A lone tryptophan sat on a strand at the binding site of ribosomal protein L19 from Spiralia, near a helix bearing lysines and an aspartate. The binder was an antibody Fv. All complexes here were modeled, and all binding outcomes were predicted from them rather than measured.

Target: MSTLRLQKRLASKVLKCGKNKIWLDPNETNEIANANSRQNIRKLVKDGLIIRKPVKVPSRARVRKNAEARRKGRHMGHGKRKGS

Starting Fv: VH: QVQLQQSGAEVMKPGASVKISCKGTGYVFTNYKLEWVKQRPGHGLERIGEIHLLFGITNYNEKFRGKATFTADKSSKTAYMQLSSLTSEDSAVYYCARLASVSRPGSYWGQGTSVTVSS VL: DVLMTQTPLSLPVSLGDQASISCRSSQSLLDSDGDNYLEWYLQKPGQSPKLLIYKASNRYSGVPDRFSGSGSGTDFTLKISRVEAEDLGVYYCFQSLADPDTFGGGTKLEIK

Folding the sequences together gives this model.
């Protein structure tokens, strides 16, 4: 198993979420392993190699109309470029 | 080898909507973000935005928010861009791409889709 | 938005000449890690753009060594030491540091 513990911890802090919500691109392990600062992690997030997983939507959203209508459009990562 | 195959040219009337497809082969489709780029004659290249295919997370250049909508179908390995409320300013060649980045130096582009909006 | 200004807009050359293309950004592309987030693309006639240079000076795989990139901060140059027919097309610089990522306006390399 990959030993990307540092990277996951840094990503958790940068993305402000638990480690279990962090996706690390399994095809880019070497590139991710080189990240050792929050700034490096922000670049990997911008480039799409690290993602905050979206929260699962409750399946009973239609049954419970008492809650306000929720727009969930948010989980947008930082804008980033794909290579160039 | 990575290939991005786009749908064919479209001729549209003002006010209509158009949906352009981009099918990816030769790589794990869901592990990469896909970007959309507009090229108008005389205006060069403009990045519209991106979709990361694993989770469907989209990010739009603010200039194109409300104009472009990205979707994807993981089972067919196909991404889509819909352009709404077409005007002559939307006449362009549109590319889907995996652009190079500091973290990922590879660059792969579709062949482009020409959209012509005429009355 | 970061404005990317390329000069010249059109660059007529004879085959075998050296060509030099300038790209200027409205803000620095040099990051605290010491890298410049500037790329060069070539779009040959009838084709999609292809990557030439990343991080201002690194040639992408398969790019001939007659292509070189230089510069830092706000001023960048792409040089072609001996222009060949296959080098003709439109060259774009692209910045990837600031959101939104932006392209330069392009420089058309063409035969005199």
């Amino acid at each position: 198993m990959s030993t990307l513990r540092l990277q996951k911890r840094l990503a958790s802090k940068v993305l402000k979420c638990g480690k279990n919500k962090i996706w690390l691109d399994p095809n880019e392990t070497n590139e991710i392993a080189n990240a050792n600062s929050r700034q490096n992690i922000r670049k990997l997030v911008k480039d799409g190699l690290i993602i905050r997983k979206p929260v699962k939507v409750p399946s009973r959203a239609r049954v419970r109309k008492n809650a306000e209508a929720r727009r969930k459009g948010r989980h947008m990562g930082h804008g980033k470029r794909k290579g160039s | 080898q990575v290939q991005l195959q786009q749908s064919g040219a479209e001729v549209m009337k003002p006010g209509a909507s158009v949906k352009i497809s981009c099918k990816g082969t030769g790589y794990v489709f869901t592990n990469y973000k896909l970007e959309w780029v507009k090229q108008r004659p005389g205006h060069g290249l403009e990045r519209i935005g991106e979709i990361h295919l694993l989770f469907g997370i989209t990010n739009y250049n603010e200039k194109f928010r409300g104009k472009a909508t990205f979707t994807a179908d993981k089972s067919s390995k196909t991404a889509y861009m819909q352009l709404s409320s077409l005007t002559s300013e939307d006449s362009a060649v549109y590319y889907c791409a995996r652009l190079a980045s500091v973290s990922r130096p590879g660059s792969y582009w579709g062949q482009g889709t020409s959209v012509t909006v005429s009355s | 938005d970061v404005l990317m200004t390329q000069t010249p807009l059109s660059l007529p050359v004879s085959l075998g000449d050296q060509a030099s293309i300038s790209c200027r950004s409205s803000q620095s592309l040099l990051d605290s890690d010491g890298d410049n987030y500037l790329e060069w693309y070539l779009q040959k006639p009838g084709q999609s753009p292809k990557l030439l240079i990343y991080k201002a000076s690194n040639r992408y795989s398969g790019v001939p060594d007659r292509f070189s990139g230089s510069g830092s901060g706000t001023d960048f140059t792409l040089k072609i030491s001996r222009v060949e027919a296959e080098d003709l097309g439109v060259y774009y610089c692209f910045q990837s540091l600031a959101d939104p990522d932006t392209f330069g306006g392009g420089t058309k390399l063409e035969i005199k």

Numbering runs sequentially along each chain, following no antibody scheme. At the start, heavy CDR-H2 covered target Trp23 and Ile51, heavy CDR-H3 hydrogen-bonded to target Asp47, and light-chain aspartates paired with target Lys43 and Lys46. Each mutant was made from the working design, the best so far, and compared with it.

## Mutant 1: heavy 33 and 52

Heavy Lys33 to Gln and His52 to Val were predicted to reduce binding. The original side chains had hydrogen-bonded to the target backbone, at Lys46 and Gly48 respectively. Valine cannot make such a bond, but the mutant could not be placed reliably, so the cause stayed uncertain. Neither edit was kept.

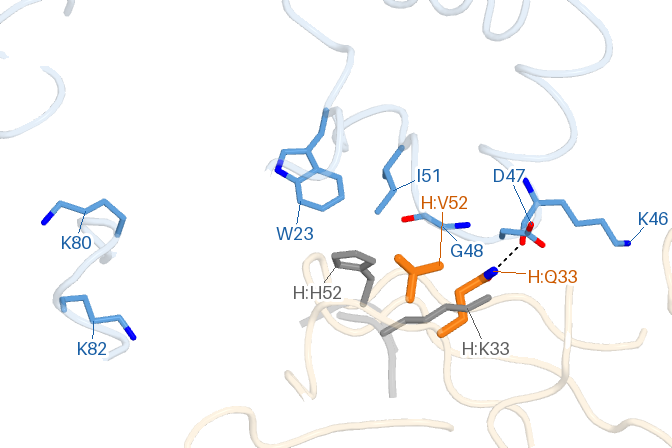
Heavy Lys33 to Gln and His52 to Val (old side chains gray, new orange) near target Lys46, Asp47 and Gly48 (blue). Throughout, dashed lines are the polar contacts of just the one model drawn; the text follows the consensus of the predictions, so the two can differ.

## Mutant 2: heavy 34, 58 and 99

The computed call for heavy Leu34 to Val, Thr58 to Leu and Leu99 to Ala was a loss, and they were dropped. None of the originals had steadily touched the target, and the mutant found no dependable pose, so contacts offered no explanation.

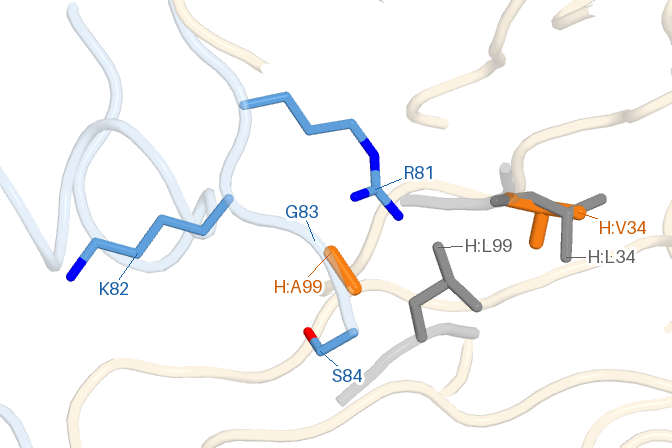
Heavy Leu99 to Ala and Leu34 to Val, with target Arg81 and Lys82.

## Mutant 3: heavy 59 and 103, light 96

With heavy Asn59 to Ser, heavy Ser103 to Gly and light Ser96 to Val, predicted affinity roughly matched the working design, which stayed. The Fv shifted, and heavy positions 101 and 103 lost their hydrogen bonds to target Asp47. Heavy Val102 settled against that aspartate, perhaps compensating.

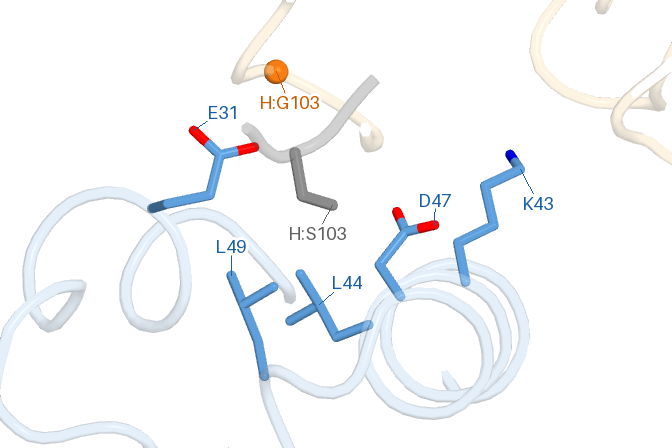
Heavy Ser103 to Gly, with target Glu31, Asp47 and Leu49.

## Mutant 4: heavy 31 and 33

Heavy Asn31 to Trp and Lys33 to Asp were tried; modeled binding dropped, and both were discarded. Heavy Asn31 had only grazed the target, whereas Lys33 had rested against target Asp47. An aspartate there might repel that acid, though no trustworthy pose was available to show it.

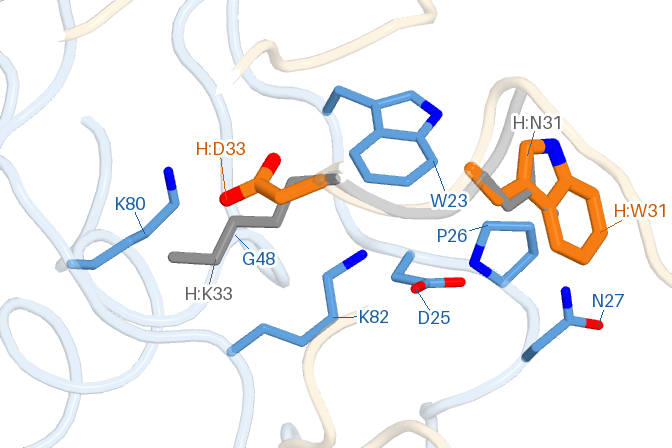
Heavy Asn31 to Trp and Lys33 to Asp, overlaid on the earlier pose, with target Trp23, Asp25 and Gly48.

## Mutant 5: heavy 35, 50 and 101

For heavy Glu35 to Gln, Glu50 to Arg and Ser101 to Tyr, the prediction was reduced binding. Only the serine had held the target, through a hydrogen bond to Asp47. Tyrosine's bulk or the altered charge may have interfered, but the mutant's placement was uncertain. The working design stood.

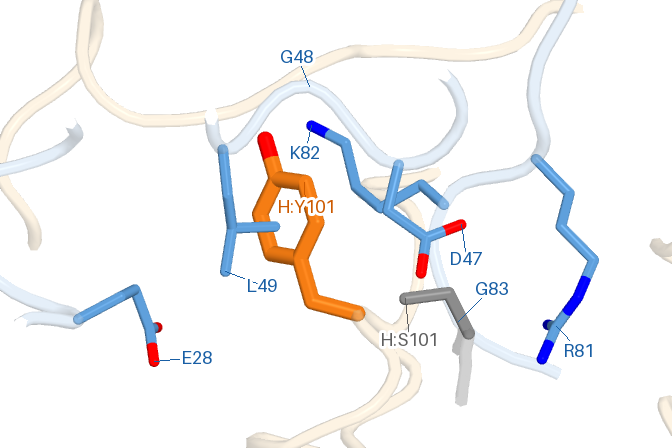
Heavy Ser101 to Tyr, overlaid on the earlier pose, with target Asp47 and Leu49.

## Mutant 6: heavy 32 and 33

The predicted call for heavy Tyr32 to Asn and Lys33 to Glu was a loss, so neither advanced. The tyrosine had merely brushed target Glu28. No reliable complex emerged, but an acid had again replaced the lysine beside target Asp47, suggesting a similar mismatch.

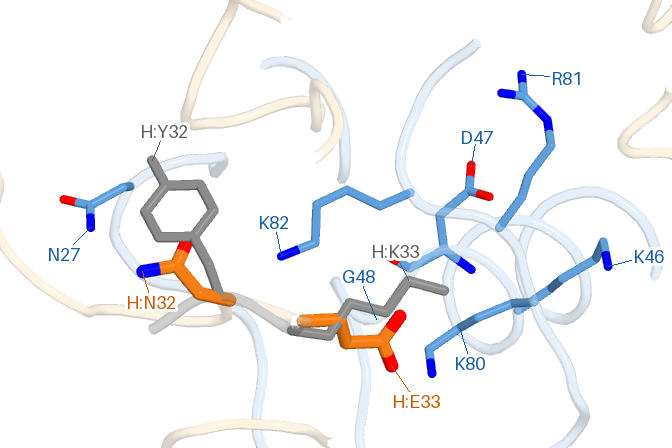
Heavy Lys33 to Glu and Tyr32 to Asn, overlaid on the earlier pose, with target Asn27, Lys46 and Asp47.

## Mutant 7: heavy 54, 55 and 99

With heavy Leu54 to Phe, Phe55 to Asp and Leu99 to Tyr, expected affinity decreased, and the edits were set aside. Heavy Phe55 had lain across target Trp23, Ile51, Lys53 and Pro54. Burying a carboxylate on that largely nonpolar surface would probably be costly, although the new pose was too doubtful to read.

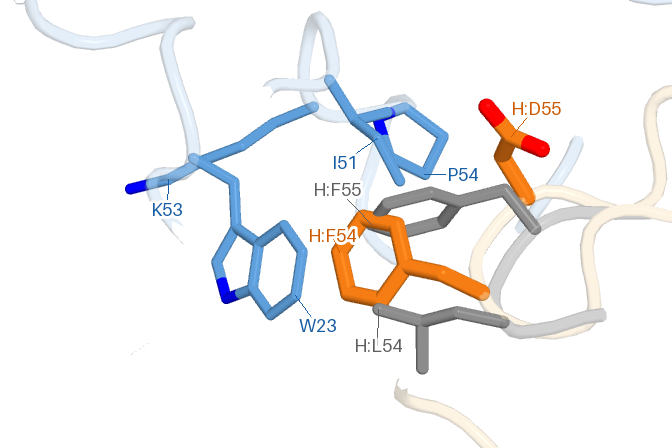
Heavy Phe55 to Asp and Leu54 to Phe, with target Trp23, Ile51 and Pro54.

## Mutant 8: heavy 99 and 102, light 97

Heavy Leu99 to Glu, heavy Val102 to His and light Leu97 to Tyr were tried; modeled binding held about steady. These positions had little or no target contact before or after. The pose shifted and light Asp35 gained a salt bridge to target Lys43, without evident net benefit. Nothing was kept.

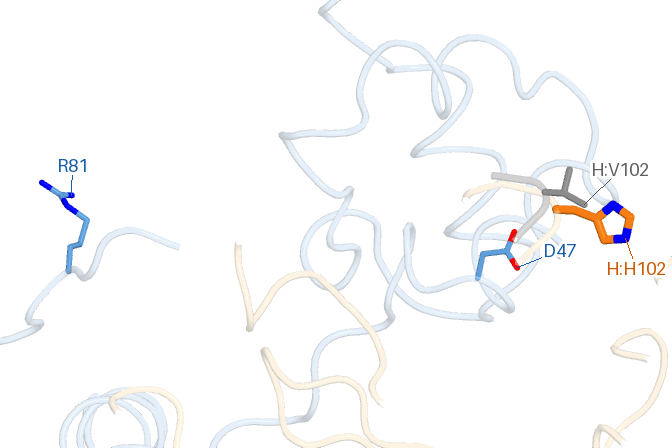
Heavy Val102 to His, with target Asp47 and Arg81.

## Mutant 9: heavy 33, 59 and 104

Heavy Lys33 to Trp, Asn59 to Tyr and Arg104 to Asn were predicted to weaken binding and were rejected. The arginine had formed salt bridges with target Asp25 and Glu28. Removing both positive charges from an acidic neighborhood plausibly hurt, but no credible pose showed what took their place.

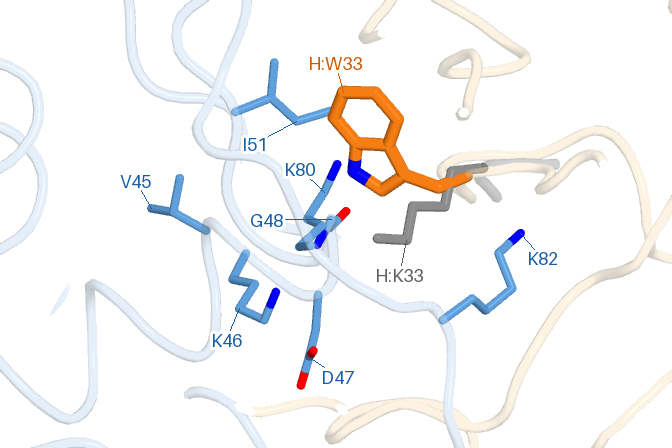
Heavy Lys33 to Trp, overlaid on the earlier pose, with target Lys46, Asp47 and Gly48.

## Mutant 10: heavy 31 and 103

The computed call for heavy Asn31 to Thr and Ser103 to Thr was a gain. In a shifted pose, heavy Thr103 retained serine's hydrogen bonds to target Asp47 and nestled against target Lys43 and Leu44. Threonine keeps the hydroxyl and adds a methyl, which may have filled space along the helix. Heavy Thr31 made only glancing contact, though its share could not be separated. Both edits entered the working design.

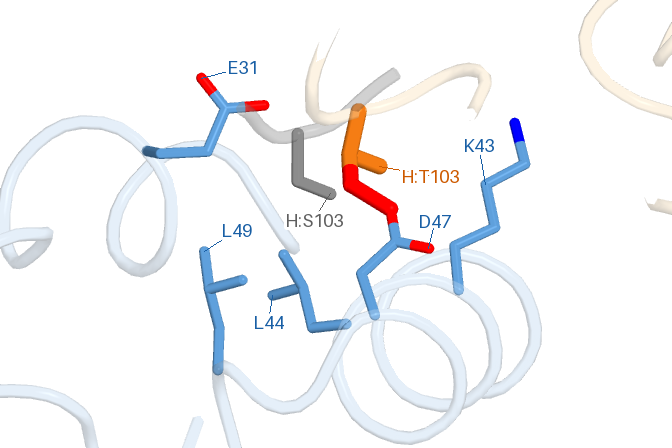
Heavy Ser103 to Thr, with target Lys43, Leu44 and Asp47.

## Mutant 11: heavy 54 and 104

With heavy Leu54 to Tyr and Arg104 to Ile, predicted affinity was about level, and neither was adopted. The tyrosine lost leucine's contact with target Trp23, while the isoleucine gave up arginine's salt bridges and leaned on target Asp47 and Leu49. New contacts, including heavy Tyr32 against target Trp23 and Asp25, may have balanced the losses.

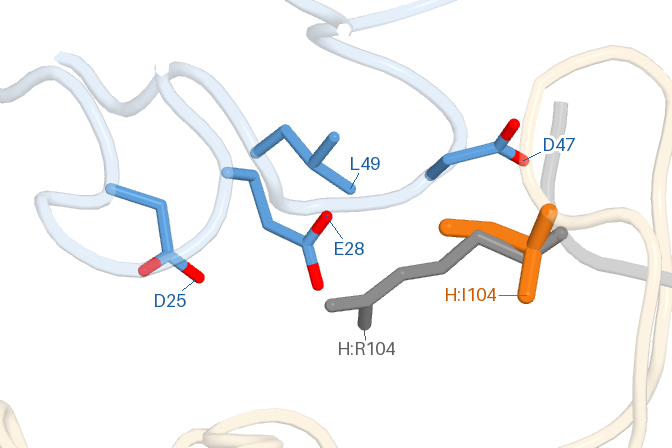
Heavy Arg104 to Ile, with target Asp25, Glu28, Asp47 and Leu49.

## Mutant 12: heavy 55, light 32

Heavy Phe55 to Trp and light Ser32 to Asn were tried; modeled binding rose. The tryptophan covered the same target residues as phenylalanine, and its broader ring may have fitted them more fully. Nearby, heavy Ile57 met target Ile51, and heavy Tyr32 met target Trp23 and Asp25. Light Asn32 also firmed up a faint contact with target Gln39. Both edits were carried forward.

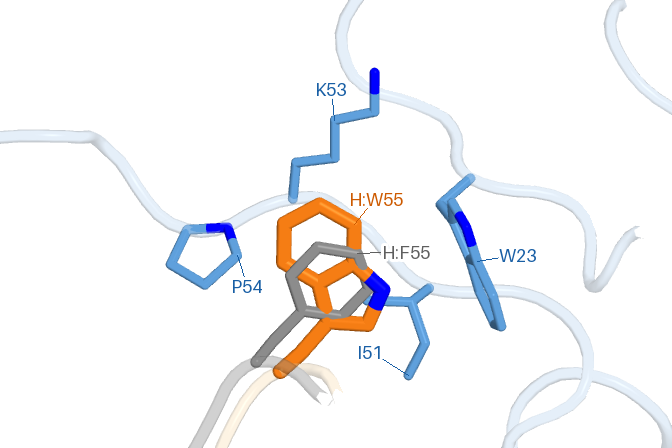
Heavy Phe55 to Trp, with target Trp23, Ile51, Lys53 and Pro54.

## Mutant 13: heavy 52, light 96

For heavy His52 to Arg and light Ser96 to Phe, the prediction was greatly reduced binding. The histidine had tucked against target Trp23 and Ile51 while bonding to the Gly48 backbone. Arginine reached instead to the backbone of target Val45 and Lys46, and heavy Tyr32 and Lys33 lost packing too. A compact ring seemed better suited there, although light Phe96, now pressing on target Lys46, may have contributed. Both were discarded.

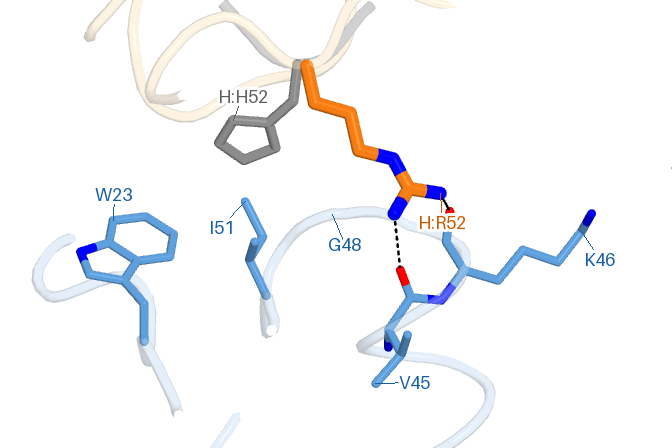
Heavy His52 to Arg, with target Trp23, Val45, Lys46 and Gly48.

## Mutant 14: heavy 28 and 102

The predicted call for heavy Val28 to Thr and Val102 to Met was essentially no change. Heavy position 28 still lacked a steady partner. Methionine kept valine's contact with target Lys43 and also reached Lys46 and Asp47, while light Asn32 slipped from target Gln39. The added contacts brought no apparent advantage, and the working design remained.

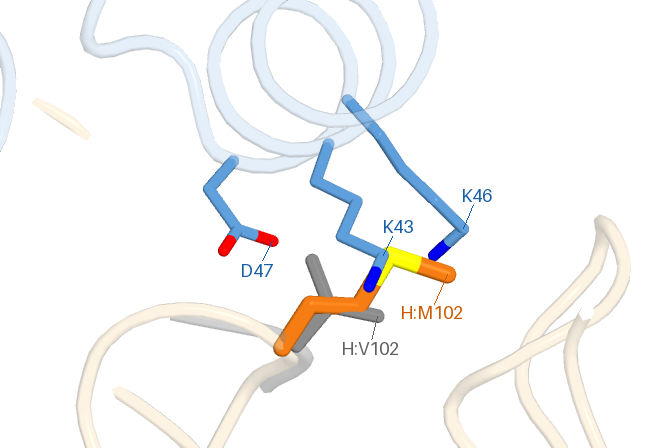
Heavy Val102 to Met, with target Lys43, Lys46 and Asp47.

## Mutant 15: heavy 55 and 102

With heavy Trp55 to Phe and Val102 to Met, computed affinity decreased sharply. Phenylalanine touched the same target residues, but the supporting contacts of heavy Tyr32 and Ile57 that had arrived with tryptophan disappeared. The methionine only skimmed target Asp47. Since it had been tolerated in the previous mutant, the smaller ring was the likelier cause. Neither edit was retained.

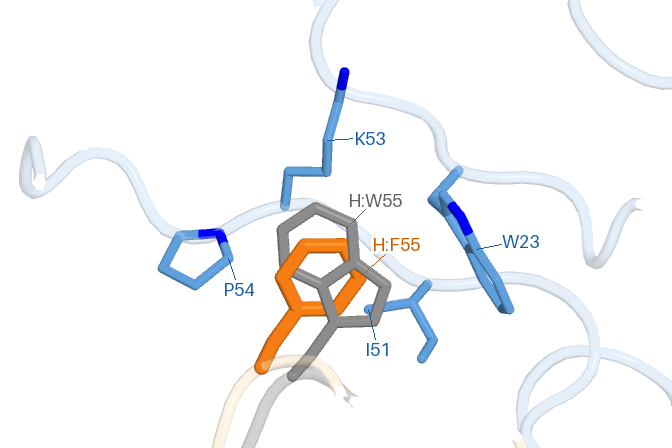
Heavy Trp55 to Phe, with target Trp23, Ile51, Lys53 and Pro54.

## Mutant 16: heavy 33, 57 and 102

Heavy Lys33 to Arg, Ile57 to Tyr and Val102 to Ala were tried; modeled binding fell, and all were dropped. Arginine formed a salt bridge with target Asp47, but lost the backbone bond to target Lys46 and approached that residue's positive charge. The other positions kept their contacts, and tyrosine added a bond to the target Arg52 backbone. Charge alone therefore seemed insufficient at heavy position 33.

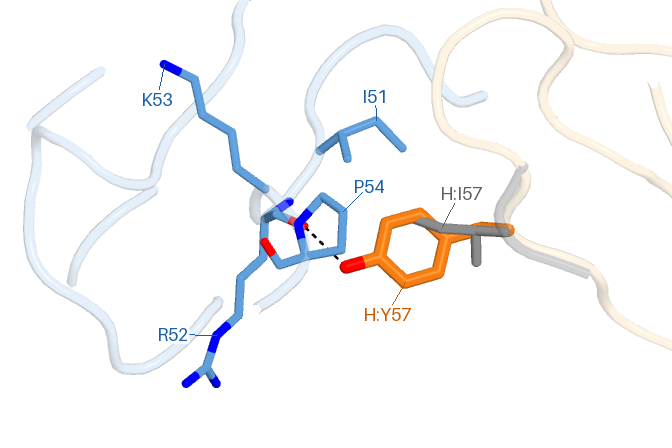
Heavy Ile57 to Tyr, with target Ile51, Arg52 and Pro54.

## Mutant 17: heavy 57, light 33

Heavy Ile57 to Val and light Asp33 to Gln were predicted to do little to binding and were not kept. The shorter valine drew back from target Ile51 and Pro54. Glutamine replaced a salt bridge to target Lys43 with a hydrogen bond, which perhaps sufficed.

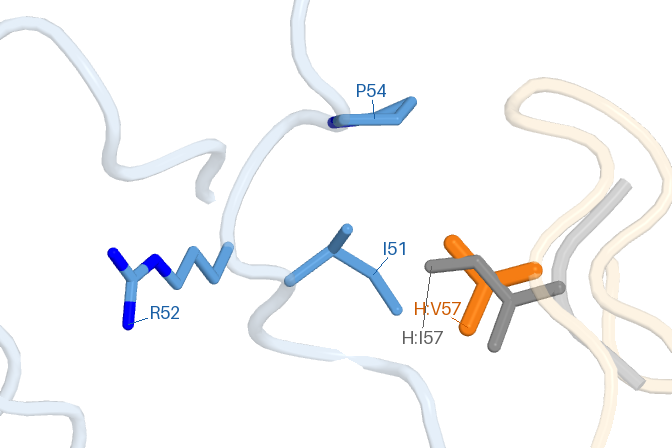
Heavy Ile57 to Val, with target Ile51 and Pro54.

## Mutant 18: heavy 28 and 32, light 32

The computed call for heavy Val28 to Thr, heavy Tyr32 to Trp and light Asn32 to Ser was a gain, and all were kept. Heavy Trp32 lost tyrosine's contacts with target Trp23 and Asp25, but heavy Thr31 took up both partners, while heavy Tyr27 and Thr28 met target Asn27. Light Ser32 scarcely reached target Gln39, and heavy CDR-H3 lost some contact with target Asp47 and Glu28. The benefit may have come from reseating CDR-H1, though no edit was isolated.

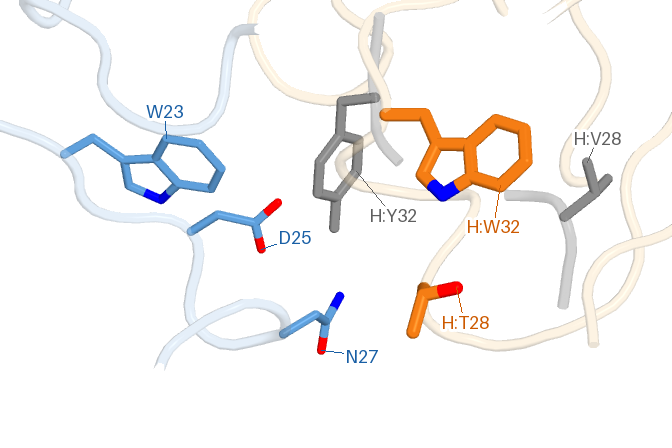
Heavy Tyr32 to Trp and Val28 to Thr, with target Trp23, Asp25 and Asn27.

## What the predictions favored

Mutant 18 was the best design overall, predicted to bind far better than the start. It carried heavy Thr28, Thr31, Trp32, Trp55 and Thr103 with the original light chain.

Final Fv: VH: QVQLQQSGAEVMKPGASVKISCKGTGYTFTTWKLEWVKQRPGHGLERIGEIHLLWGITNYNEKFRGKATFTADKSSKTAYMQLSSLTSEDSAVYYCARLASVTRPGSYWGQGTSVTVSS VL: DVLMTQTPLSLPVSLGDQASISCRSSQSLLDSDGDNYLEWYLQKPGQSPKLLIYKASNRYSGVPDRFSGSGSGTDFTLKISRVEAEDLGVYYCFQSLADPDTFGGGTKLEIK

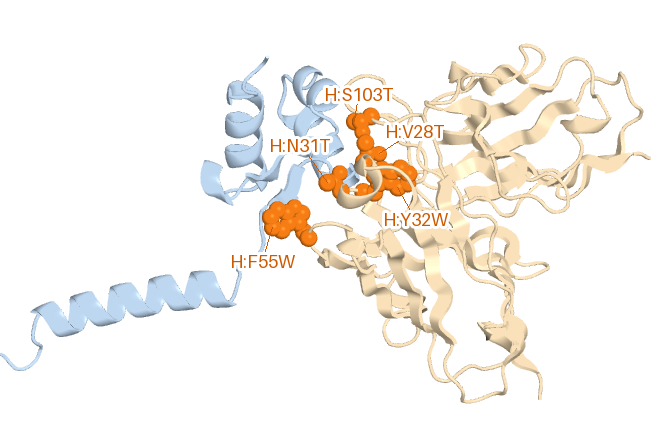
The final complex, with the target pale blue, the binder pale orange and side chains differing from the start as orange spheres.

The predictions favored a broad aromatic at heavy 55 over target Trp23, Ile51 and Pro54, flanked by nonpolar side chains. They favored keeping heavy His52 and Lys33, whose shapes appeared suited to bonding with the target backbone. Small hydroxyl side chains fitted at heavy 101 and 103 beside target Asp47, and at heavy 28 and 31 along the target's Asp25 to Asn27 loop. Light aspartates at 31, 33 and 35 paired with target Lys43, and those at 99 and 101 with target Lys46. Heavy 102 seemed comparatively tolerant.

The edits to avoid, though always tested alongside others, were replacing heavy Lys33 or His52, shrinking or charging the side chain at heavy 55, and adding bulk at heavy 101.